# A nanobody against ribosomal protein bS20

The binder covers a helical surface of small ribosomal subunit protein bS20, where valines and alanines lie among lysines, arginines and a few other polar residues. Every structure here is computed, and each verdict on binding comes from assessing those models, not from a measurement.

Target: MATHRSAEKRDRQNKKRRARNAAVKSQTKTEIKKVLAAVESKDGESSERALKAAVRVIKKAASKGVYHKNNASRKVSRLTRKVAALKKA

Starting nanobody: QVQLQESGGGLVQAGGSLRLSCAASERSFSIEAYGWFRQGPGKEREFAAAIDWSDGSTYYADSVKGRFTISRDNDKNTVYLQMNSLKPDDTAVYYCAAALVNWEELLREPDFYLYWGQGTQVTVSS

Predicted complex (target, then binder):
């Protein structure tokens, strides 16, 4: 079973993993906010660029296990629909 | 802004074949996927086929798998839909659509596509 040193190693690895996940989530939230802001200003070209950037970050987050794939798909779907609605208006 | 124009529709007998074309404009905008959707009389628009523009991966609705083939010509910015063994149930307006991003699970969803053509009518008589 785990020794005292094994428990300490596991704790350090968990702390590093939590920090990386938090950073990825923060970056994802930032990119999503950029999409929403561009849509609110009704700037179609900026909205498309922001969408591509946000989707790249969401894909990366999903591949790292930060978000479950279904959650990531819902985020992409909702953002894409908002940009699509802007282009139809 | 991408403009899409479909062509190749028409009237065909059951069992026949048609090839649809979708030409994209000369825009600098990067499109990552194209799809074909269809809308039959009194029905909702439904997914038929999609292609990932970068690696050429293709996806099909179960109802057309084995009969339809989506393909591309990168040099002409053109997407094709080869339709073989056509059935009366394939009668519909066929729409070409383009997506700015590629997300496999969403390629079947119409709301995922930002640009749409005006459609081309395919009528399959029995």
């Amino acid at each position: 079973m785990a020794t005292h040193r094994s428990a300490e190693k596991r704790d350090r690895q968990n702390k590093k993993r939590r920090a990386r996940n938090a950073a990825v989530k923060s970056q994802t939230k930032t990119e999503i906010k950029k999409v929403l802001a561009a849509v609110e200003s009704k700037d179609g070209e900026s909205s498309e660029r922001a969408l591509k950037a946000a989707v790249r970050v969401i894909k990366k987050a999903a591949s790292k296990g930060v978000y479950h794939k279904n959650n990531a798909s819902r985020k992409v779907s909702r953002l894409t629909r908002k940009v699509a609605a802007l282009k139809k208006a | 802004q991408v403009q899409l124009q479909e062509s190749g529709g028409g009237l065909v007998q059951a069992g026949g074949s048609l090839r649809l074309s979708c030409a994209a404009s000369e825009r600098s905008f990067s499109i990552e996927a194209y799809g074909w959707f269809r809308q039959g009389p009194g029905k909702e628009r439904e997914f038929a086929a999609a292609i990932d523009w970068s690696d050429g991966s293709t996806y099909y609705a179960d109802s057309v798998k084995g009969r339809f083939t989506i393909s591309r010509d990168n040099d002409k910015n053109t997407v094709y839909l080869q339709m073989n063994s056509l059935k009366p149930d394939d009668t519909a307006v066929y729409y070409c659509a383009a997506a700015l991003v590629n997300w496999e699970e969403l390629l079947r969803e119409p709301d995922f596509y930002l640009y749409w053509g005006q459609g081309t009518q395919v009528t399959v008589s029995s």

Residues are numbered sequentially along each chain, without an antibody numbering scheme.

At the start, the binder's CDR1 meets target K52 through a backbone hydrogen bond from S30 and a salt bridge from E32. CDR3 supplies the rest, running from L100 and V101 beside target K52, through W103 and L106 near target V76, to L114 and Y115 near target E48. Each variant is made from, and compared with, the best design so far, called the reference.

## S30T

Problem: Does S30T, in CDR1, compromise predicted recognition of the target?

Solution: No, predicted recognition is essentially unaffected. Threonine keeps the hydrogen bond to target K52, as expected for a bond made through the backbone. Binder D111 loses contact with target R81 at no evident cost. The starting design remains the reference.

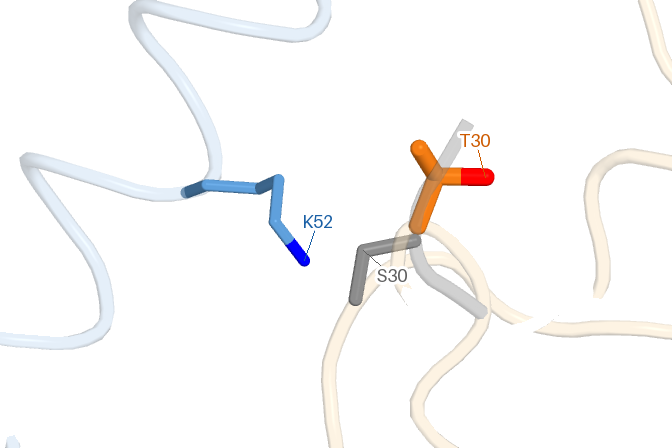
S30T beside target K52, with the old side chain gray, the new one orange and target residues blue. Throughout, dashed lines are the polar contacts of just the one model drawn; the discussion ignores those that don't recur across predictions.

## L100R and L114S

Problem: How should the variant with L100R and L114S, both in CDR3, rank against the reference in predicted binding?

Solution: Far below it. In the reference, L100 lies against target E48 and K52, and L114 against target E48, V83 and A84. The variant cannot be placed reliably on the target. Replacing two leucines with a charged and a small polar residue probably removes important nonpolar packing, though the blame cannot be divided. Neither mutation is kept.

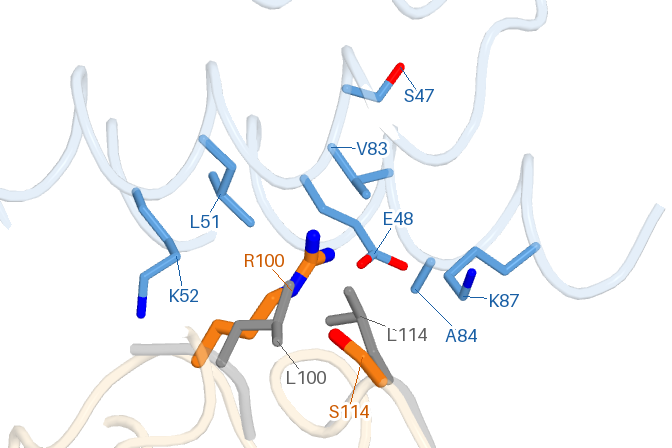
L100R and L114S laid onto the earlier design's pose, near target E48, K52, V83 and A84.

## F29Y and D111S

Problem: Is F29Y in CDR1, together with D111S in CDR3, a gain or a loss for predicted binding?

Solution: Seemingly neither; a wash. Neither aromatic residue at binder position 29 touches the target consistently. D111 rests against target R81, whereas serine only grazes T80 and R81, and binder V101 picks up target L51. The aspartate's charge therefore seems dispensable. The reference stays.

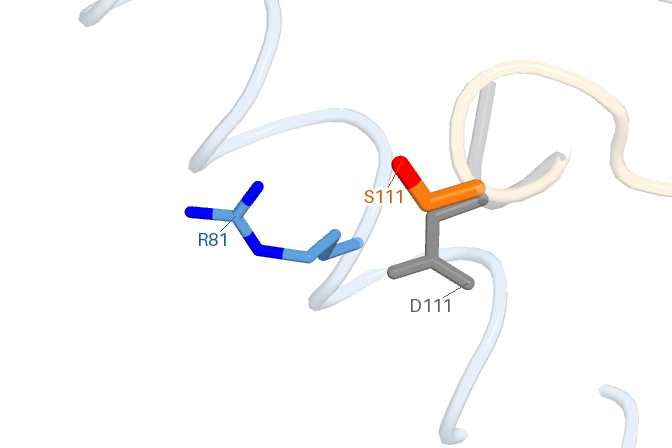
D111S beside target R81.

## W103F

Problem: Does W103F, in CDR3, strengthen or weaken the modelled complex?

Solution: It does neither appreciably. Tryptophan spans target V55, I58, K59, A72, S73 and V76, and hydrogen-bonds to S73. Phenylalanine gives up V55, I58 and the hydrogen bond but keeps the other packing, which suggests that a smaller aromatic ring suffices. W103 is retained.

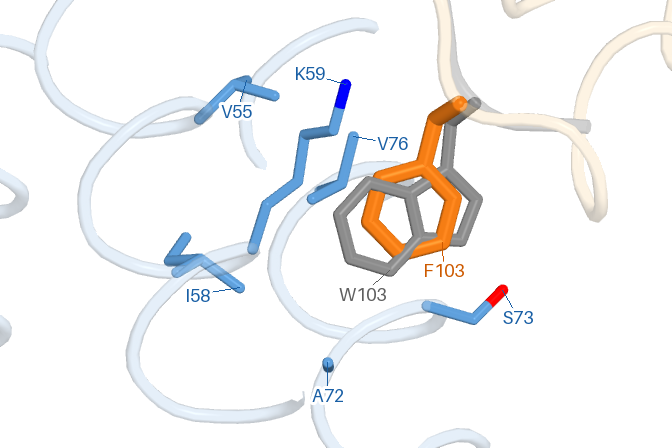
W103F among target V55, I58, K59, A72, S73 and V76.

## L114K and Y115R

Problem: Do L114K and Y115R, in CDR3, leave predicted binding unchanged?

Solution: No, predicted binding falls sharply. L114 loses its packing on target E48, V83 and A84, while Y115 loses its hydrogen bond to E48 and its contact with K87. The nanobody adopts a different pose, with K114 just brushing target E40 and R115 finding no stable partner. Two positive charges plausibly suit this partly nonpolar, lysine-bordered patch poorly. Both are discarded.

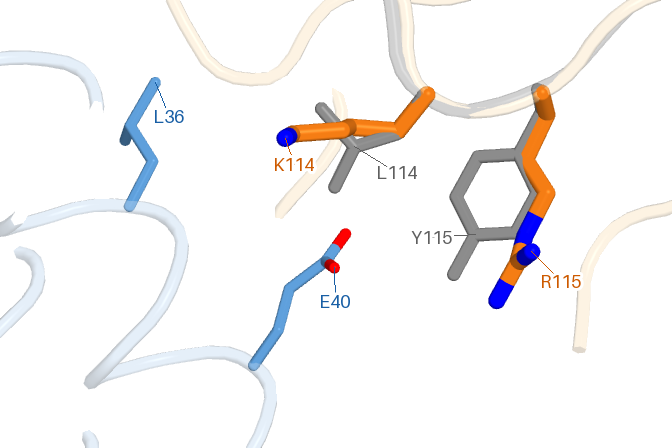
L114K and Y115R near target L36 and E40, with the old binder laid onto the new pose.

## L106F

Problem: Does L106F, in CDR3, compromise predicted recognition?

Solution: Yes, predicted recognition is severely compromised. Leucine sits on target V76 and S77, but phenylalanine lies against K69 and S73 instead. The rigid ring may not fit where leucine does, and so trades a nonpolar partner for more polar surroundings. L106 stays.

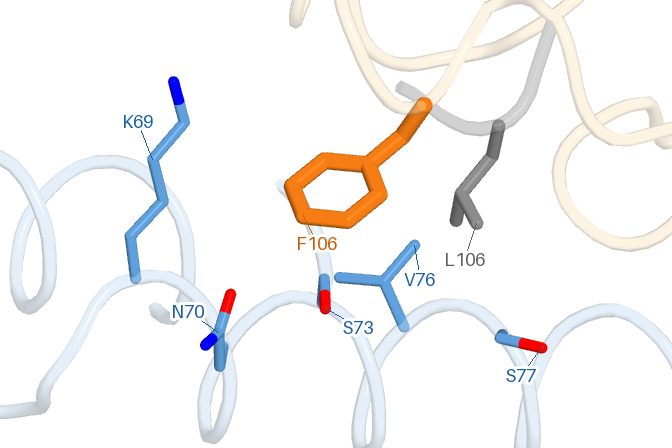
L106F with target K69, S73, V76 and S77.

## V101L and F112Y

Problem: Where should the variant with V101L and F112Y, both in CDR3, rank against the reference in predicted binding?

Solution: Above it. The longer L101 keeps valine's contacts with target K52 and V55 and also reaches R56, while the ring at binder position 112 moves from target T80 to V76. Elsewhere, binder S30 gains a hydrogen bond to target E48, E32 packs against target K52, and L100 reaches target L51. However, L100 loses its backbone bond to K52, and W103 lets go of target S73.

Better nonpolar packing may outweigh the lost hydrogen bonds, but neither mutation can be credited alone. Both enter the new reference.

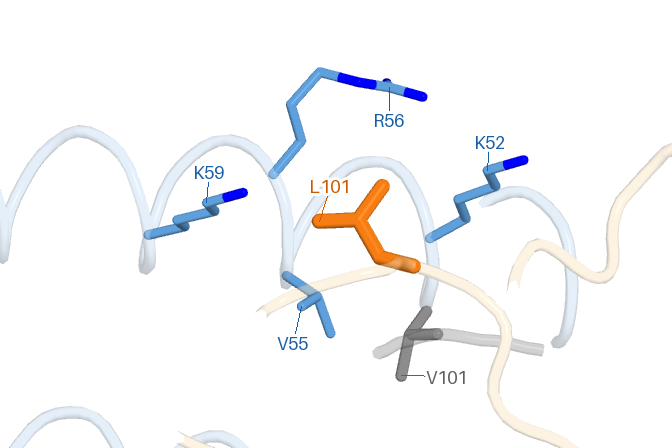
V101L with target K52, V55, R56 and K59.

## L100I and L114W

Problem: Would you call L100I with L114W, both in CDR3, a gain or a loss for predicted binding?

Solution: Seemingly a heavy loss. In the current reference, L100 contacts target E48, L51 and K52, and L114 contacts target L51, T80, V83, A84 and K87. The variant yields no dependable pose. Both replacements are hydrophobic, so shape is the likelier problem: isoleucine branches close to the backbone, and tryptophan is much bulkier. Either could be responsible, and neither is kept.

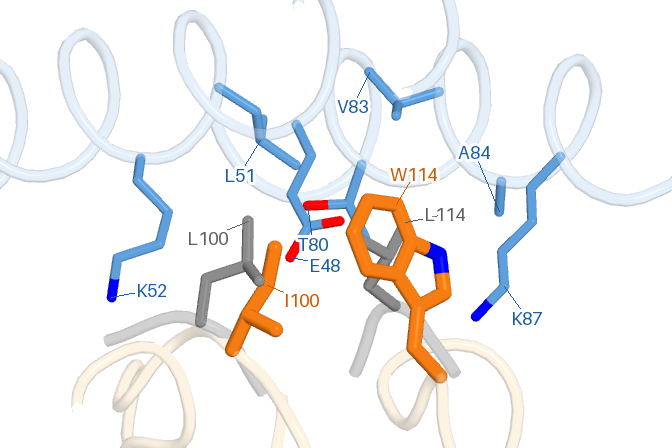
L114W and L100I with target E48, L51, K52, T80, V83, A84 and K87.

## L101V and L114A

Problem: Do L101V and L114A, in CDR3, strengthen or weaken the modelled complex?

Solution: They weaken the modelled complex greatly. Both shorten a leucine, one lying on target K52, V55 and R56, the other on the patch around target V83 and A84. No trustworthy pose emerges. Because the starting design docks with valine at 101, suspicion falls more on L114A, although it is not tested alone. The reference stands.

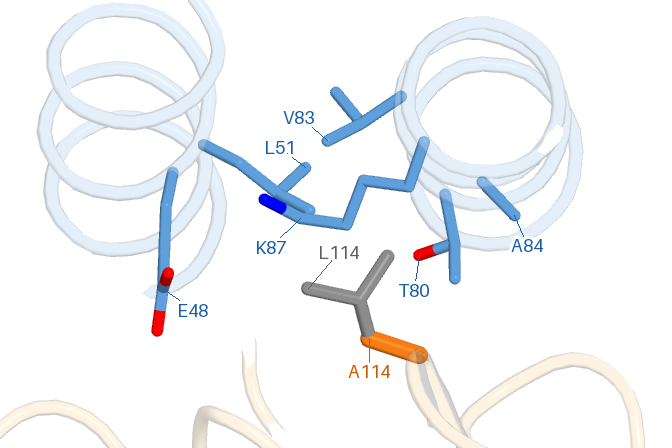
L114A laid onto the earlier design's pose, near target L51, T80, V83, A84 and K87.

## L101F

Problem: Does L101F, in CDR3, leave predicted binding unchanged?

Solution: No, predicted binding goes down. Phenylalanine keeps target V55 but leaves K52 and R56 for V76. Binder Y112 gains target S77, yet three hydrogen bonds disappear: binder S30 to target E48, the N102 backbone to target K59, and D111 to target S77. The ring seems to unsettle the surrounding interface, so L101 is retained.

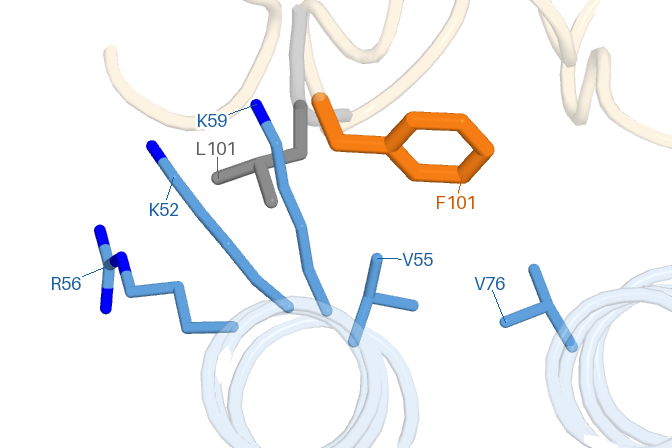
L101F with target K52, V55, R56, K59 and V76.

## D111W

Problem: Does D111W, in CDR3, compromise predicted recognition?

Solution: No, predicted recognition improves. In this reference, aspartate touches and hydrogen-bonds to target S77. Tryptophan forfeits the bond but covers both S77 and V76, while binder L114 loses target L51. Burying more nonpolar surface is probably worth more here than one polar bond, which fits the earlier tolerance of serine. D111W is carried into the new reference.

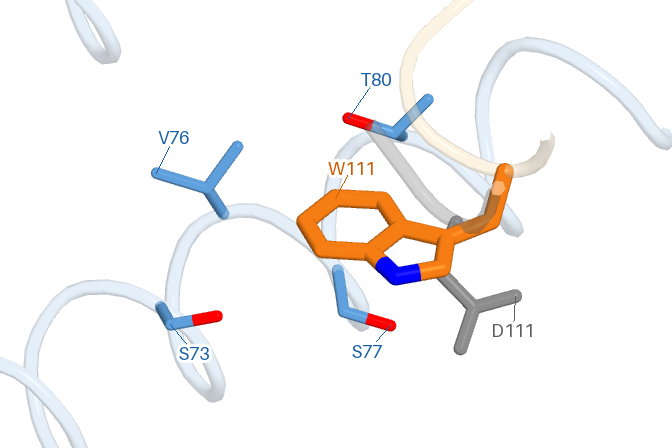
D111W with target S73, V76, S77 and T80.

## E32W and L101Y

Problem: How should the variant with E32W in CDR1 and L101Y in CDR3 rank in predicted binding?

Solution: Far below the reference. E32 forms salt bridges with target K52 and R56, whereas tryptophan makes no lasting contact. Y101 abandons those same two residues, lying on target L51, V55, V76 and T80 and hydrogen-bonding to T80. Binder S30 also loses its backbone bond to target K52, L100 loses target L51, and W103 swaps target A62 for A72.

The shift at 101 resembles that of phenylalanine, suggesting that rings are drawn away from K52 and R56, though E32W may contribute to the outcome. Both are dropped.

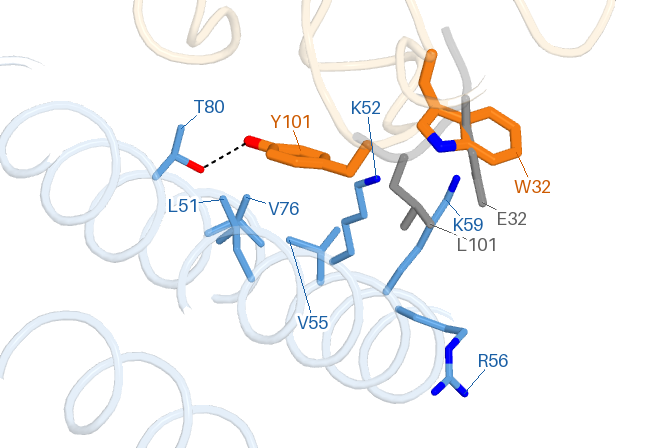
L101Y and E32W with target L51, K52, V55, R56, V76 and T80.

## L114I

Problem: Is L114I, in CDR3, a gain or a loss for predicted binding?

Solution: It appears to be neither. Leucine, which in this reference rests only on target A84, gives way to an isoleucine touching E48 and K87. A nonpolar side chain of the same size seems acceptable even with different partners. The reference keeps L114.

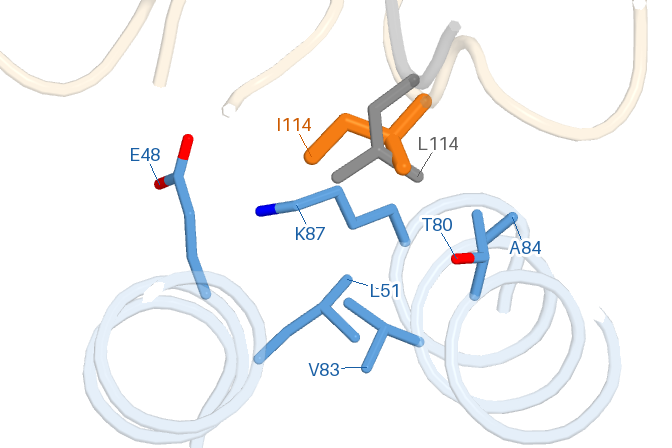
L114I with target E48, V83, A84 and K87.

## S30N and L106A

Problem: Do S30N in CDR1 and L106A in CDR3 strengthen or weaken the modelled complex?

Solution: They weaken it markedly in the prediction. N30 hydrogen-bonds to target E48 in place of the backbone bond to K52, and A106 no longer reaches target V76. Binder E32 loses its salt bridge to target R56, and W103 loses target V55 and I58. New contacts from binder W111, Y112 and L114, to target S73, V55 and L51 respectively, do not compensate. Alanine may be too short to support the loop, but its effect cannot be separated from that of S30N. Neither is kept.

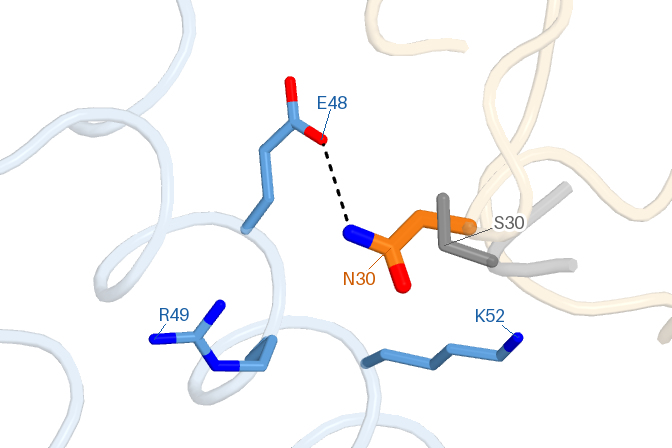
S30N with target E48, R49 and K52.

## L100W

Problem: Does L100W, in CDR3, leave predicted binding unchanged?

Solution: No, predicted binding drops steeply. Tryptophan keeps target L51 and K52 but exchanges E48 for V55. Binder E32 and L101 both stop packing against target K52, and W103 loses target A62. The large ring probably crowds its neighbours out of position. L100 stays.

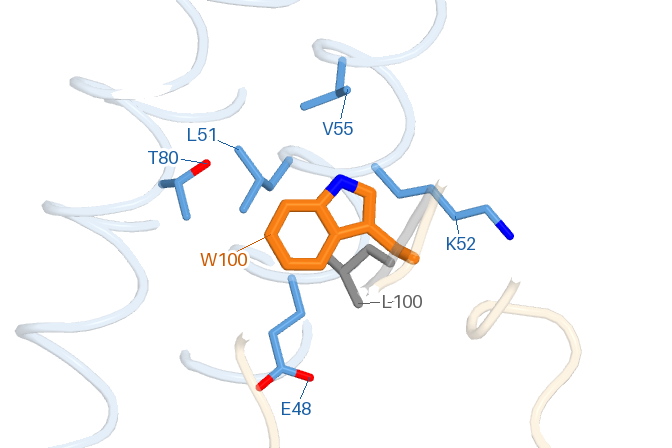
L100W with target E48, L51, K52, V55 and T80.

## E32A and E109S

Problem: Do E32A in CDR1 and E109S in CDR3 compromise predicted recognition?

Solution: Yes, predicted recognition suffers badly. Alanine loses the salt bridges to target K52 and R56, while binder position 109 has no consistent contact before or after. Binder L100 and L101 lose target K52, and L101 also loses R56, although L106 gains target S73. Removing two negative charges may reduce attraction to this basic target, but neither mutation is isolated. Both glutamates are retained.

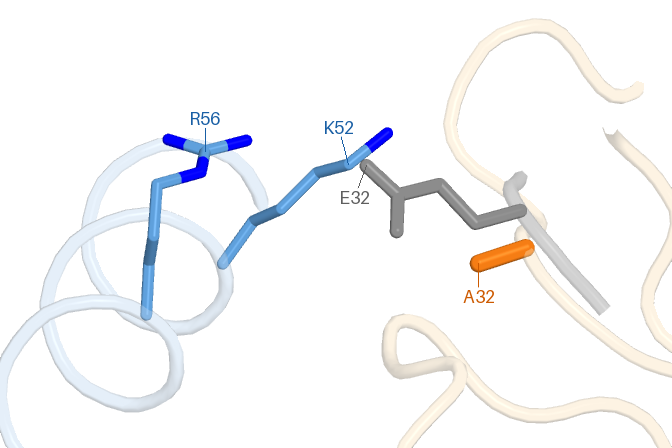
E32A with target K52 and R56.

## N102T

Problem: Where should the N102T variant, mutated in CDR3, rank in predicted binding?

Solution: Above the reference. Threonine keeps asparagine's backbone hydrogen bond to target K59, and binder Y112 gains target V55. Yet binder E32 loses its packing on target K52 and both salt bridges, so those bridges are apparently not essential. The contacts do not really explain the gain; threonine might favor a useful loop shape. N102T is carried forward.

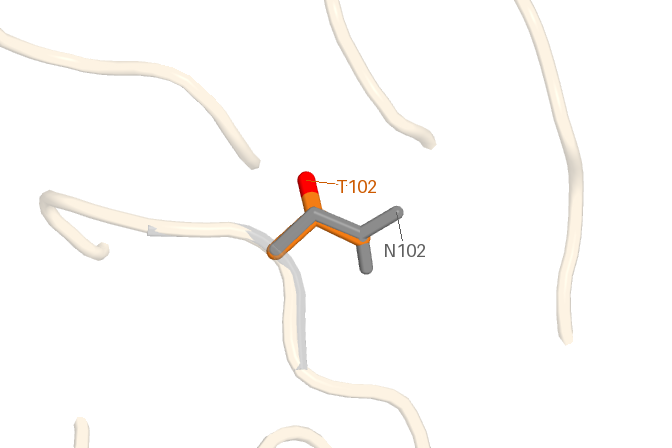
N102T, with no target residue close enough to be drawn.

## What the target wants from a binder

The best design combines V101L, N102T, D111W and F112Y. It ranks far above the start in predicted binding, and its interface is modelled with confidence.

Final nanobody: QVQLQESGGGLVQAGGSLRLSCAASERSFSIEAYGWFRQGPGKEREFAAAIDWSDGSTYYADSVKGRFTISRDNDKNTVYLQMNSLKPDDTAVYYCAAALLTWEELLREPWYYLYWGQGTQVTVSS

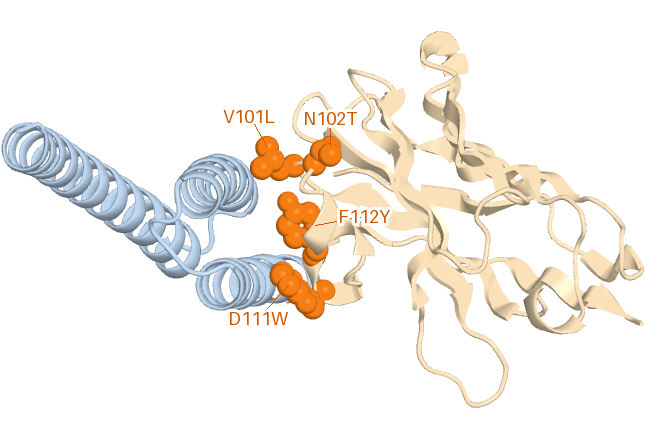
The whole final complex, with the target pale blue, the binder pale orange and side chains that differ from the start as orange spheres.

The predictions favor a largely nonpolar CDR3 surface with well-matched side-chain sizes. Leucine suits binder position 100 against target E48, L51 and K52, position 101 against target K52, V55 and R56, and position 106 against target V76. Position 114, near target A84, accepts leucine or isoleucine.

Aromatic residues are favored at other binder positions: W103 over target V55, I58, K59 and A62 (phenylalanine is tolerated in the starting design), W111 over target V76, S77, T80 and R81, and Y112 over target V55 and V76. Binder Y115 hydrogen-bonds to target E48 and K87, while the backbones of S30, L100 and T102 bond to target K52 or K59. Threonine is preferred to asparagine at 102.

The predictions argue against aromatic rings at binder positions 100, 101 and 106. With less certainty, since the evidence comes from paired mutations, they also disfavor shrinking 106 or 114, enlarging 114, placing positive charge at 100, 114 or 115, and removing the glutamates at 32 and 109 together.